The binder covers a patch of beta strands and neighbouring loops on a histidine kinase from Microbacterium, a surface that mixes glycines with aromatic, aliphatic and acidic side chains. All structures and outcomes here are computed predictions of the interface, not measurements.

The target sequence, possibly a single domain of the kinase, is: MIPDCSGLMSIEQVRVAVNDDRVQGPDPLDVIEAPNVLGPAAQELFRSATELVGCTYGIPQTDGGFYVIVVAVESPAASEVVAALAVSDEYAHTTRGEVEMFSKDVPEGIGTHLGYAFAGGAWAIVQGTMVGPETSVNVAADAVTAVLE

The starting design, a 94-residue minibinder, is: QRGRFRFRSRALRRVLRALYSLSRSSGLSSRVRRSLSEIIQFLIFQASGHGYSPDRLERAVEEFREAAEESGVDPRAARIVIDLIRSLMRRARQ

Co-folded model of the target and the binder:
Amino acid sequence: MIPDCSGLMSIEQVRVAVNDDRVQGPDPLDVIEAPNVLGPAAQELFRSATELVGCTYGIPQTDGGFYVIVVAVESPAASEVVAALAVSDEYAHTTRGEVEMFSKDVPEGIGTHLGYAFAGGAWAIVQGTMVGPETSVNVAADAVTAVLE
Amino acid sequence: QRGRFRFRSRALRRVLRALYSLSRSSGLSSRVRRSLSEIIQFLIFQASGHGYSPDRLERAVEEFREAAEESGVDPRAARIVIDLIRSLMRRARQ
């Protein structure tokens, strides 16, 4: 069961993960479709979701912001996407314990960074302007860890 | 503090659905694809009350208009999308 945004992560935890004390949030995000930055296999996995929560964070009156989406998915389908991401040359792959983490730069649009974290049947997606290779996956990993605990 | 920056209305949902649909069209130039992605990202962030830049959104909409004219995107579809975005922005400022 995925908690709502207020129960997912404390703002203090998020500020540590992105290394920026100015960050505010969370606010609910109305997730109506798979994010367009997801590749085809990831979009299919997203659409298979049994439950999700979307949350936004940012610094008011600036272009600084990011969202976190946590999705409940079937473990075999998630494992197939993880395997595909692991062999892709588009994503940097790291791990934190059993958490599989992937990140890439998304230069299209306003310029963002995309991070994924997978653990068990949970998948977190983080994208934004103020996150990078490490901070995007730090937030994503914290989010899936929170769901599994 | 007002929820006007948070585009949580049915109108925002319809605009985003139209933008996602257009972004999945075949044959889009990279310039059109980039400008559409920027607009979608700004609308999501603006809807949440974070990351406010009306000037940047207007520049992204203008870039989309120019790119669409050059790439053969249906001009009627492009105008409809632009009009929807600008209508949404006016309502969000009220």

Each mutant makes one replacement in the parent sequence, meaning the best design so far. At the outset, the binder has no reliably predicted position on the target.

## Mutant 1: R59K

Problem: What happens when R59K exchanges one positive side chain for another in the binder's third helix?

Solution: The mutant ranks about level with the parent sequence, which stays. Charge is preserved, and neither version docks convincingly.

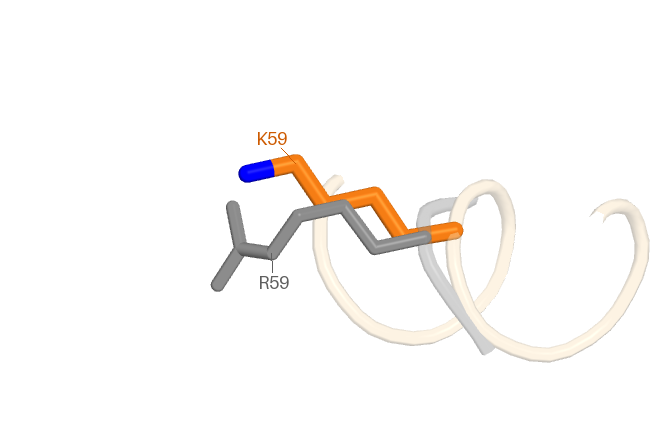
R59K, with the old side chain gray and the new one orange; target residues, blue in these close-ups, are too distant to appear. In every panel, a dashed line is a polar contact in that particular model; the discussion ignores those that don't recur across predictions.

## Mutant 2: R34L

Problem: How does R34L, trading charge for a hydrophobic group in the second helix, affect the design?

Solution: The ranking hardly moves, and Arg34 remains. The binder's placement is still uncertain, so there are no dependable contacts to compare.

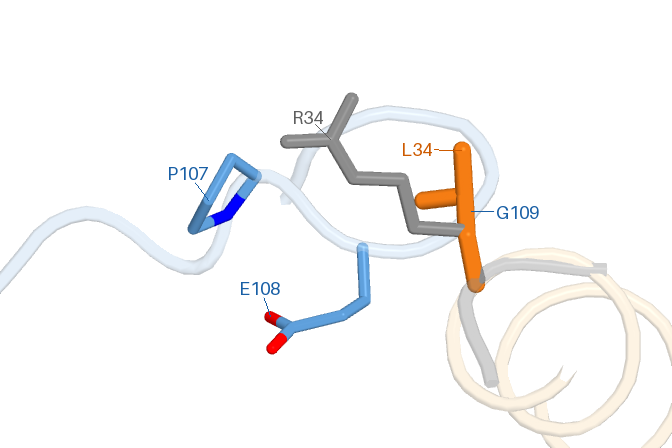
R34L with target Pro107, Glu108 and Gly109.

## Mutant 3: S37L

Problem: What follows from S37L, which enlarges a small polar residue on the same helix?

Solution: This mutant ranks lower and is dropped. Neither version has a settled pose, leaving the cause unknown.

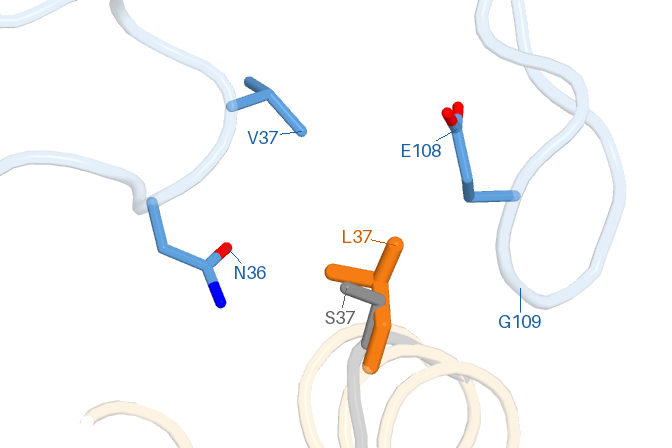
S37L with target Asn36, Val37, Glu108 and Gly109.

## Mutant 4: H50R

Problem: H50R puts a long, positive side chain in the loop after the second helix. How does it fare?

Solution: It ranks lower, so His50 stays. The added charge brings no reliable docking.

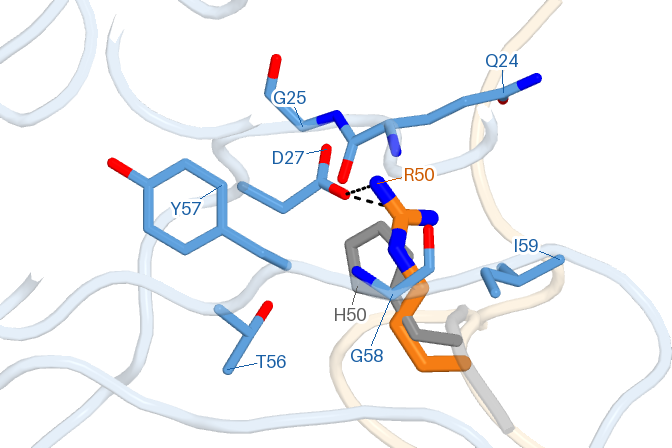
H50R with target Gln24, Asp27 and Thr56 through Ile59.

## Mutant 5: R13F

Problem: What does an aromatic ring do in the first helix, introduced by R13F?

Solution: The design ranks lower and keeps Arg13. With both poses doubtful, contacts cannot explain the decline.

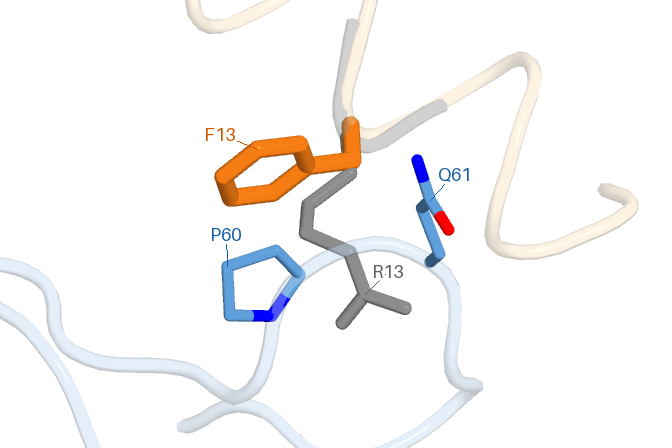
R13F with target Pro60 and Gln61, the old binder superimposed on the new pose.

## Mutant 6: S48E

Problem: S48E adds length and negative charge near the end of the second helix. What is the effect?

Solution: Glutamate ranks lower than serine and is discarded. Either size or charge could matter, but no trustworthy pose distinguishes them.

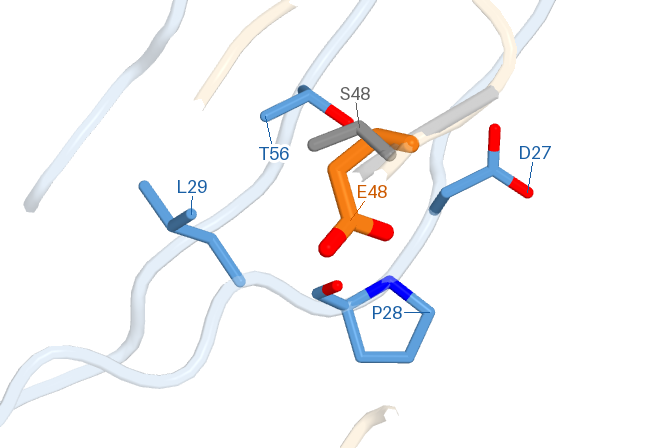
S48E with target Asp27, Pro28, Leu29 and Thr56.

## Mutant 7: H50Q

Problem: How does the binder's loop respond to a neutral amide, through H50Q?

Solution: The mutant ranks lower, and the parent sequence stands. Like arginine, this flexible polar side chain leaves the docking unresolved.

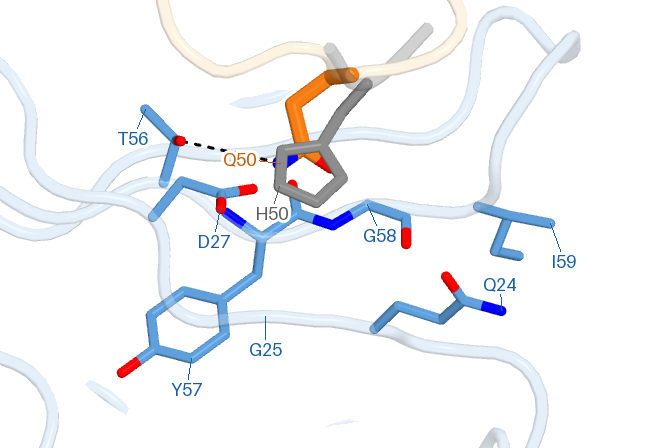
H50Q with target Gln24, Asp27 and Thr56 through Ile59.

## Mutant 8: H50F

Problem: What happens when H50F places a nonpolar ring at that loop position?

Solution: It ranks higher and becomes the parent sequence. Where histidine gave no credible pose, Phe50 rests against target Thr56, Tyr57 and Gly58. Glycine leaves the backbone accessible, so this strand plausibly offers a shelf for a broad hydrophobic ring.

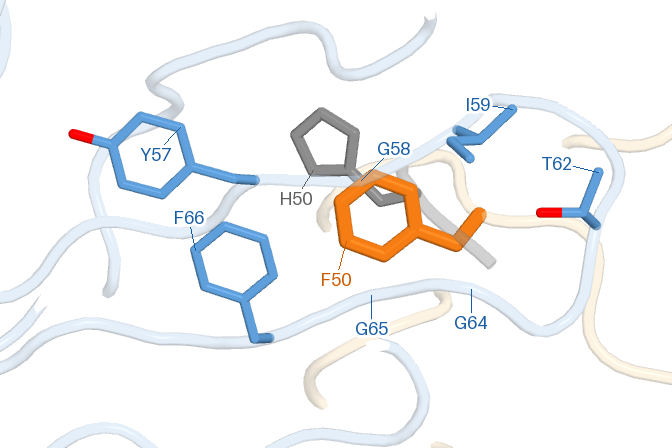
H50F with target Tyr57 through Ile59, Thr62 and Gly64 through Phe66.

## Mutant 9: I40H

Problem: I40H swaps a branched hydrocarbon for a polar ring midway along the second helix. How does it compare?

Solution: It ranks lower, so Ile40 is retained. Isoleucine only grazes target Asn36, yet with histidine the pose becomes unreliable. So light a contact does little to explain the loss.

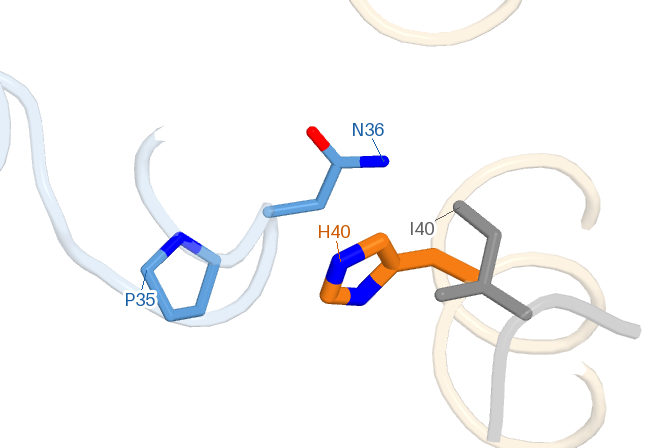
I40H with target Pro35 and Asn36.

## Mutant 10: Y20Q

Problem: What results from Y20Q, exchanging a ring for an amide in the first helix?

Solution: The replacement ranks lower and is set aside. Tyr20 lies against target Ile32, Glu33 and Asn36, whereas the glutamine version has no dependable placement. The ring probably covers this loop in a way a slimmer, more polar side chain cannot.

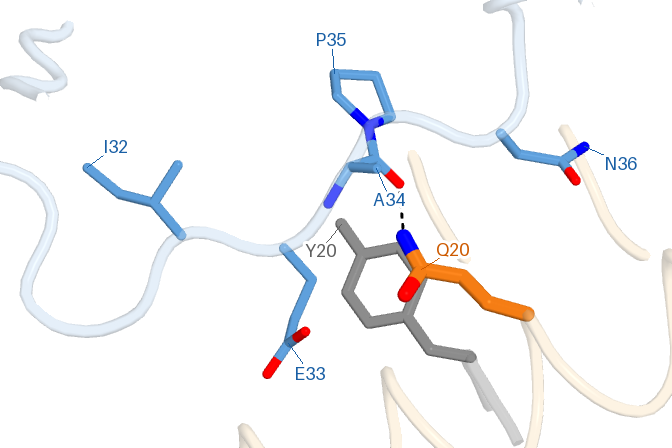
Y20Q with target Ile32 through Asn36.

## Mutant 11: F50Y

Problem: F50Y adds a hydroxyl to the ring in the binder's loop. What changes?

Solution: The two rank about equally, and Phe50 stays. Tyr50 keeps the contacts with target Thr56, Tyr57 and Gly58, reaches Gln24, Asp27, Ile59 and Pro60, and hydrogen-bonds to Asp27. Meanwhile, binder Tyr20 loses its packing against Asn36. The extra contacts bring no net benefit, suggesting that the shared ring is what matters.

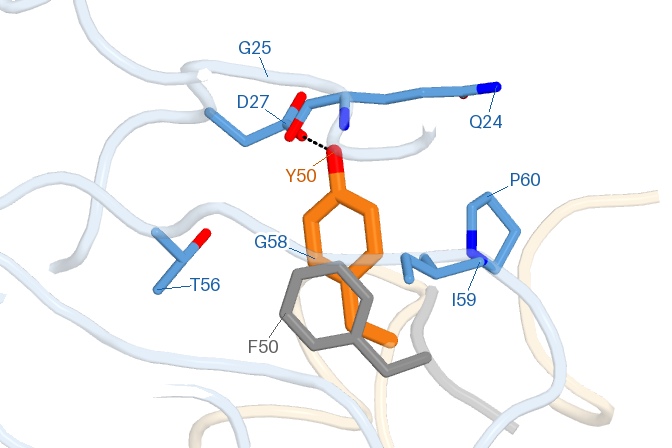
F50Y with target Gln24, Asp27, Thr56 and Gly58 through Pro60.

## Mutant 12: F45L

Problem: How does F45L, a smaller hydrophobic residue in the second helix, perform?

Solution: The mutant ranks higher and is carried forward. Phe45 touches target Gly65, Phe66 and Ile110; Leu45 keeps the first two and trades Ile110 for Thr56. Binder Glu38 and Gln41 gain hydrogen bonds to the backbones of target Ile110 and Gln127, respectively. Binder Ser48 shifts its packing from Thr56 to Asp27, and Tyr20 loses Asn36. Reduced bulk may let the helix settle more snugly.

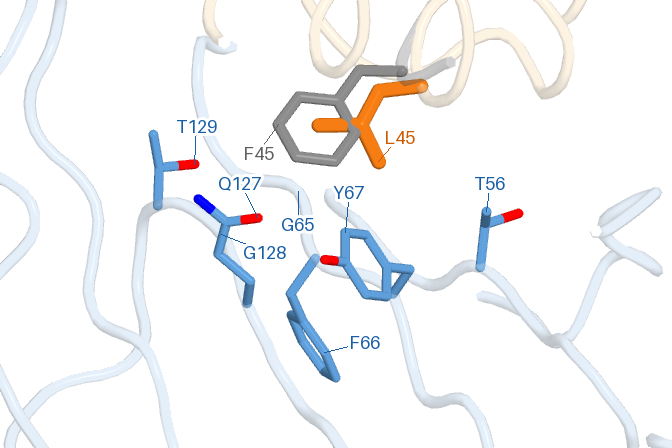
F45L with target Thr56, Gly65 through Tyr67 and Gln127 through Thr129.

## Mutant 13: Q41L

Problem: One helical turn earlier, Q41L replaces an amide with a hydrocarbon. What is the outcome?

Solution: It ranks far higher, giving a new parent sequence. Glutamine's hydrogen bond to the backbone of target Gln127 disappears, but Leu41 nestles against Tyr67, Gln127 and Gly128. Binder Arg34 also meets target Val106, while binder Arg56 leaves Ile110. Burying leucine beside an aromatic ring is probably worth more here than the polar bond.

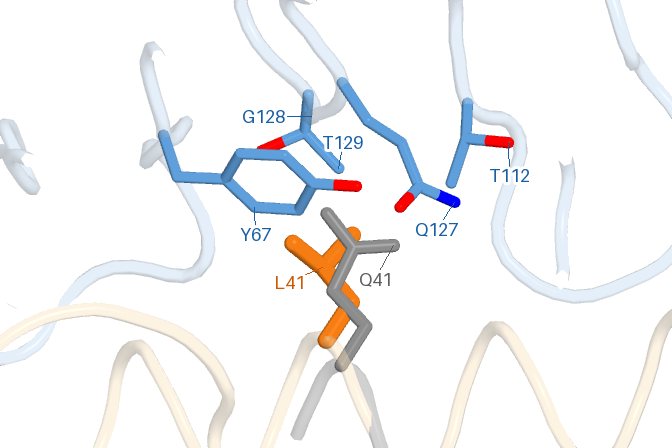
Q41L with target Tyr67, Thr112 and Gln127 through Thr129.

## Mutant 14: E38Q

Problem: E38Q removes a charge from the second helix while preserving shape. How does the design respond?

Solution: It ranks far lower, so Glu38 stays. Glutamate packs against target Ile110 and hydrogen-bonds to its backbone, whereas Gln38 merely brushes Glu108, Gly109 and Ile110. Binder Arg34 loses Val106, and Leu41 loses Gln127. A carboxylate accepts backbone hydrogen bonds more strongly than an amide and likely pins this part of the helix.

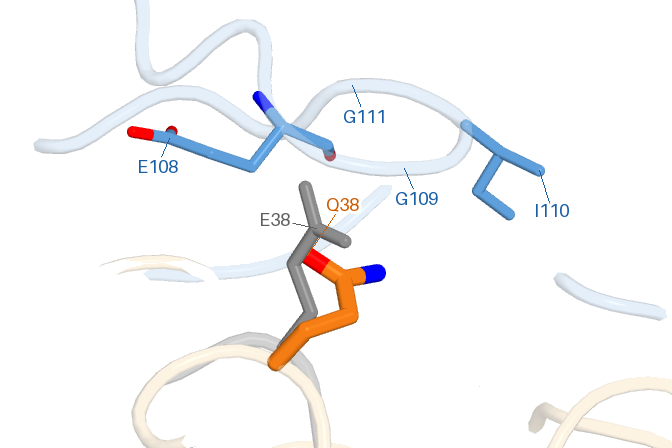
E38Q with target Glu108 through Gly111.

## Mutant 15: F50H

Problem: With both leucines now present, what does F50H do by restoring the loop's original histidine?

Solution: The reversion ranks far lower and is not kept. Phe50 by now spans target Gln24, Thr56, Tyr57, Gly58 and Pro60. His50 loses Gln24 and Pro60, though it touches Asp27 and hydrogen-bonds to both Asp27 and the Gly58 backbone. Binder Ser48 gives up its bond and packing with Asp27 while gaining packing on Thr56, and Arg34 loses Val106. The new bonds apparently cannot replace the larger, less polar ring.

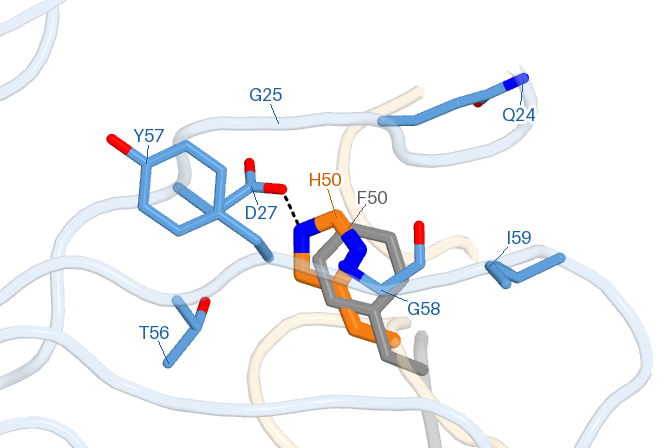
F50H with target Gln24, Asp27 and Thr56 through Ile59.

## The resulting design

The best design carries H50F, F45L and Q41L, ranks far higher than the start, and has a confidently predicted interface.

Its sequence is: QRGRFRFRSRALRRVLRALYSLSRSSGLSSRVRRSLSEIILFLILQASGFGYSPDRLERAVEEFREAAEESGVDPRAARIVIDLIRSLMRRARQ

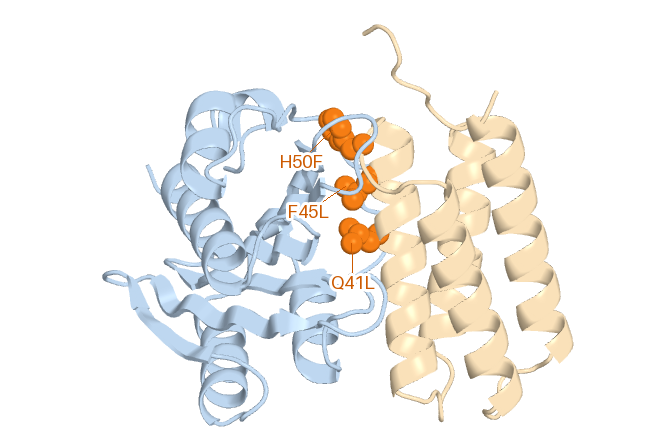
The final complex, with the target pale blue, the binder pale orange and the changed side chains as orange spheres.

## What this target wants

The predictions favor hydrophobic packing on the target's strands: binder Leu41 against Tyr67, Gln127 and Gly128, Leu45 against Thr56, Gly65 and Phe66, and phenylalanine at position 50 over Thr56 through Gly58, where tyrosine does about as well when tested. Around these, they favor binder Glu38 bonded to the backbone of target Ile110, and Tyr20 covering Ile32 and Glu33.

In the final model, binder Ser48 hydrogen-bonds to target Asp27 and Thr56, while binder Arg13, Arg24 and Arg56 form salt bridges with target Asp30, Glu33 and Asp63, respectively. Of these, only Arg13 and Ser48 are tested, both before a reliable pose emerges, and both replacements rank lower.

The predictions argue against histidine, arginine or glutamine at binder position 50, phenylalanine at 45, glutamine at 20, 38 or 41, histidine at 40 and leucine at 37. They favor keeping the backbone hydrogen bond at 38, but not seeking polar bonds at the expense of hydrophobic packing at 41 or 50.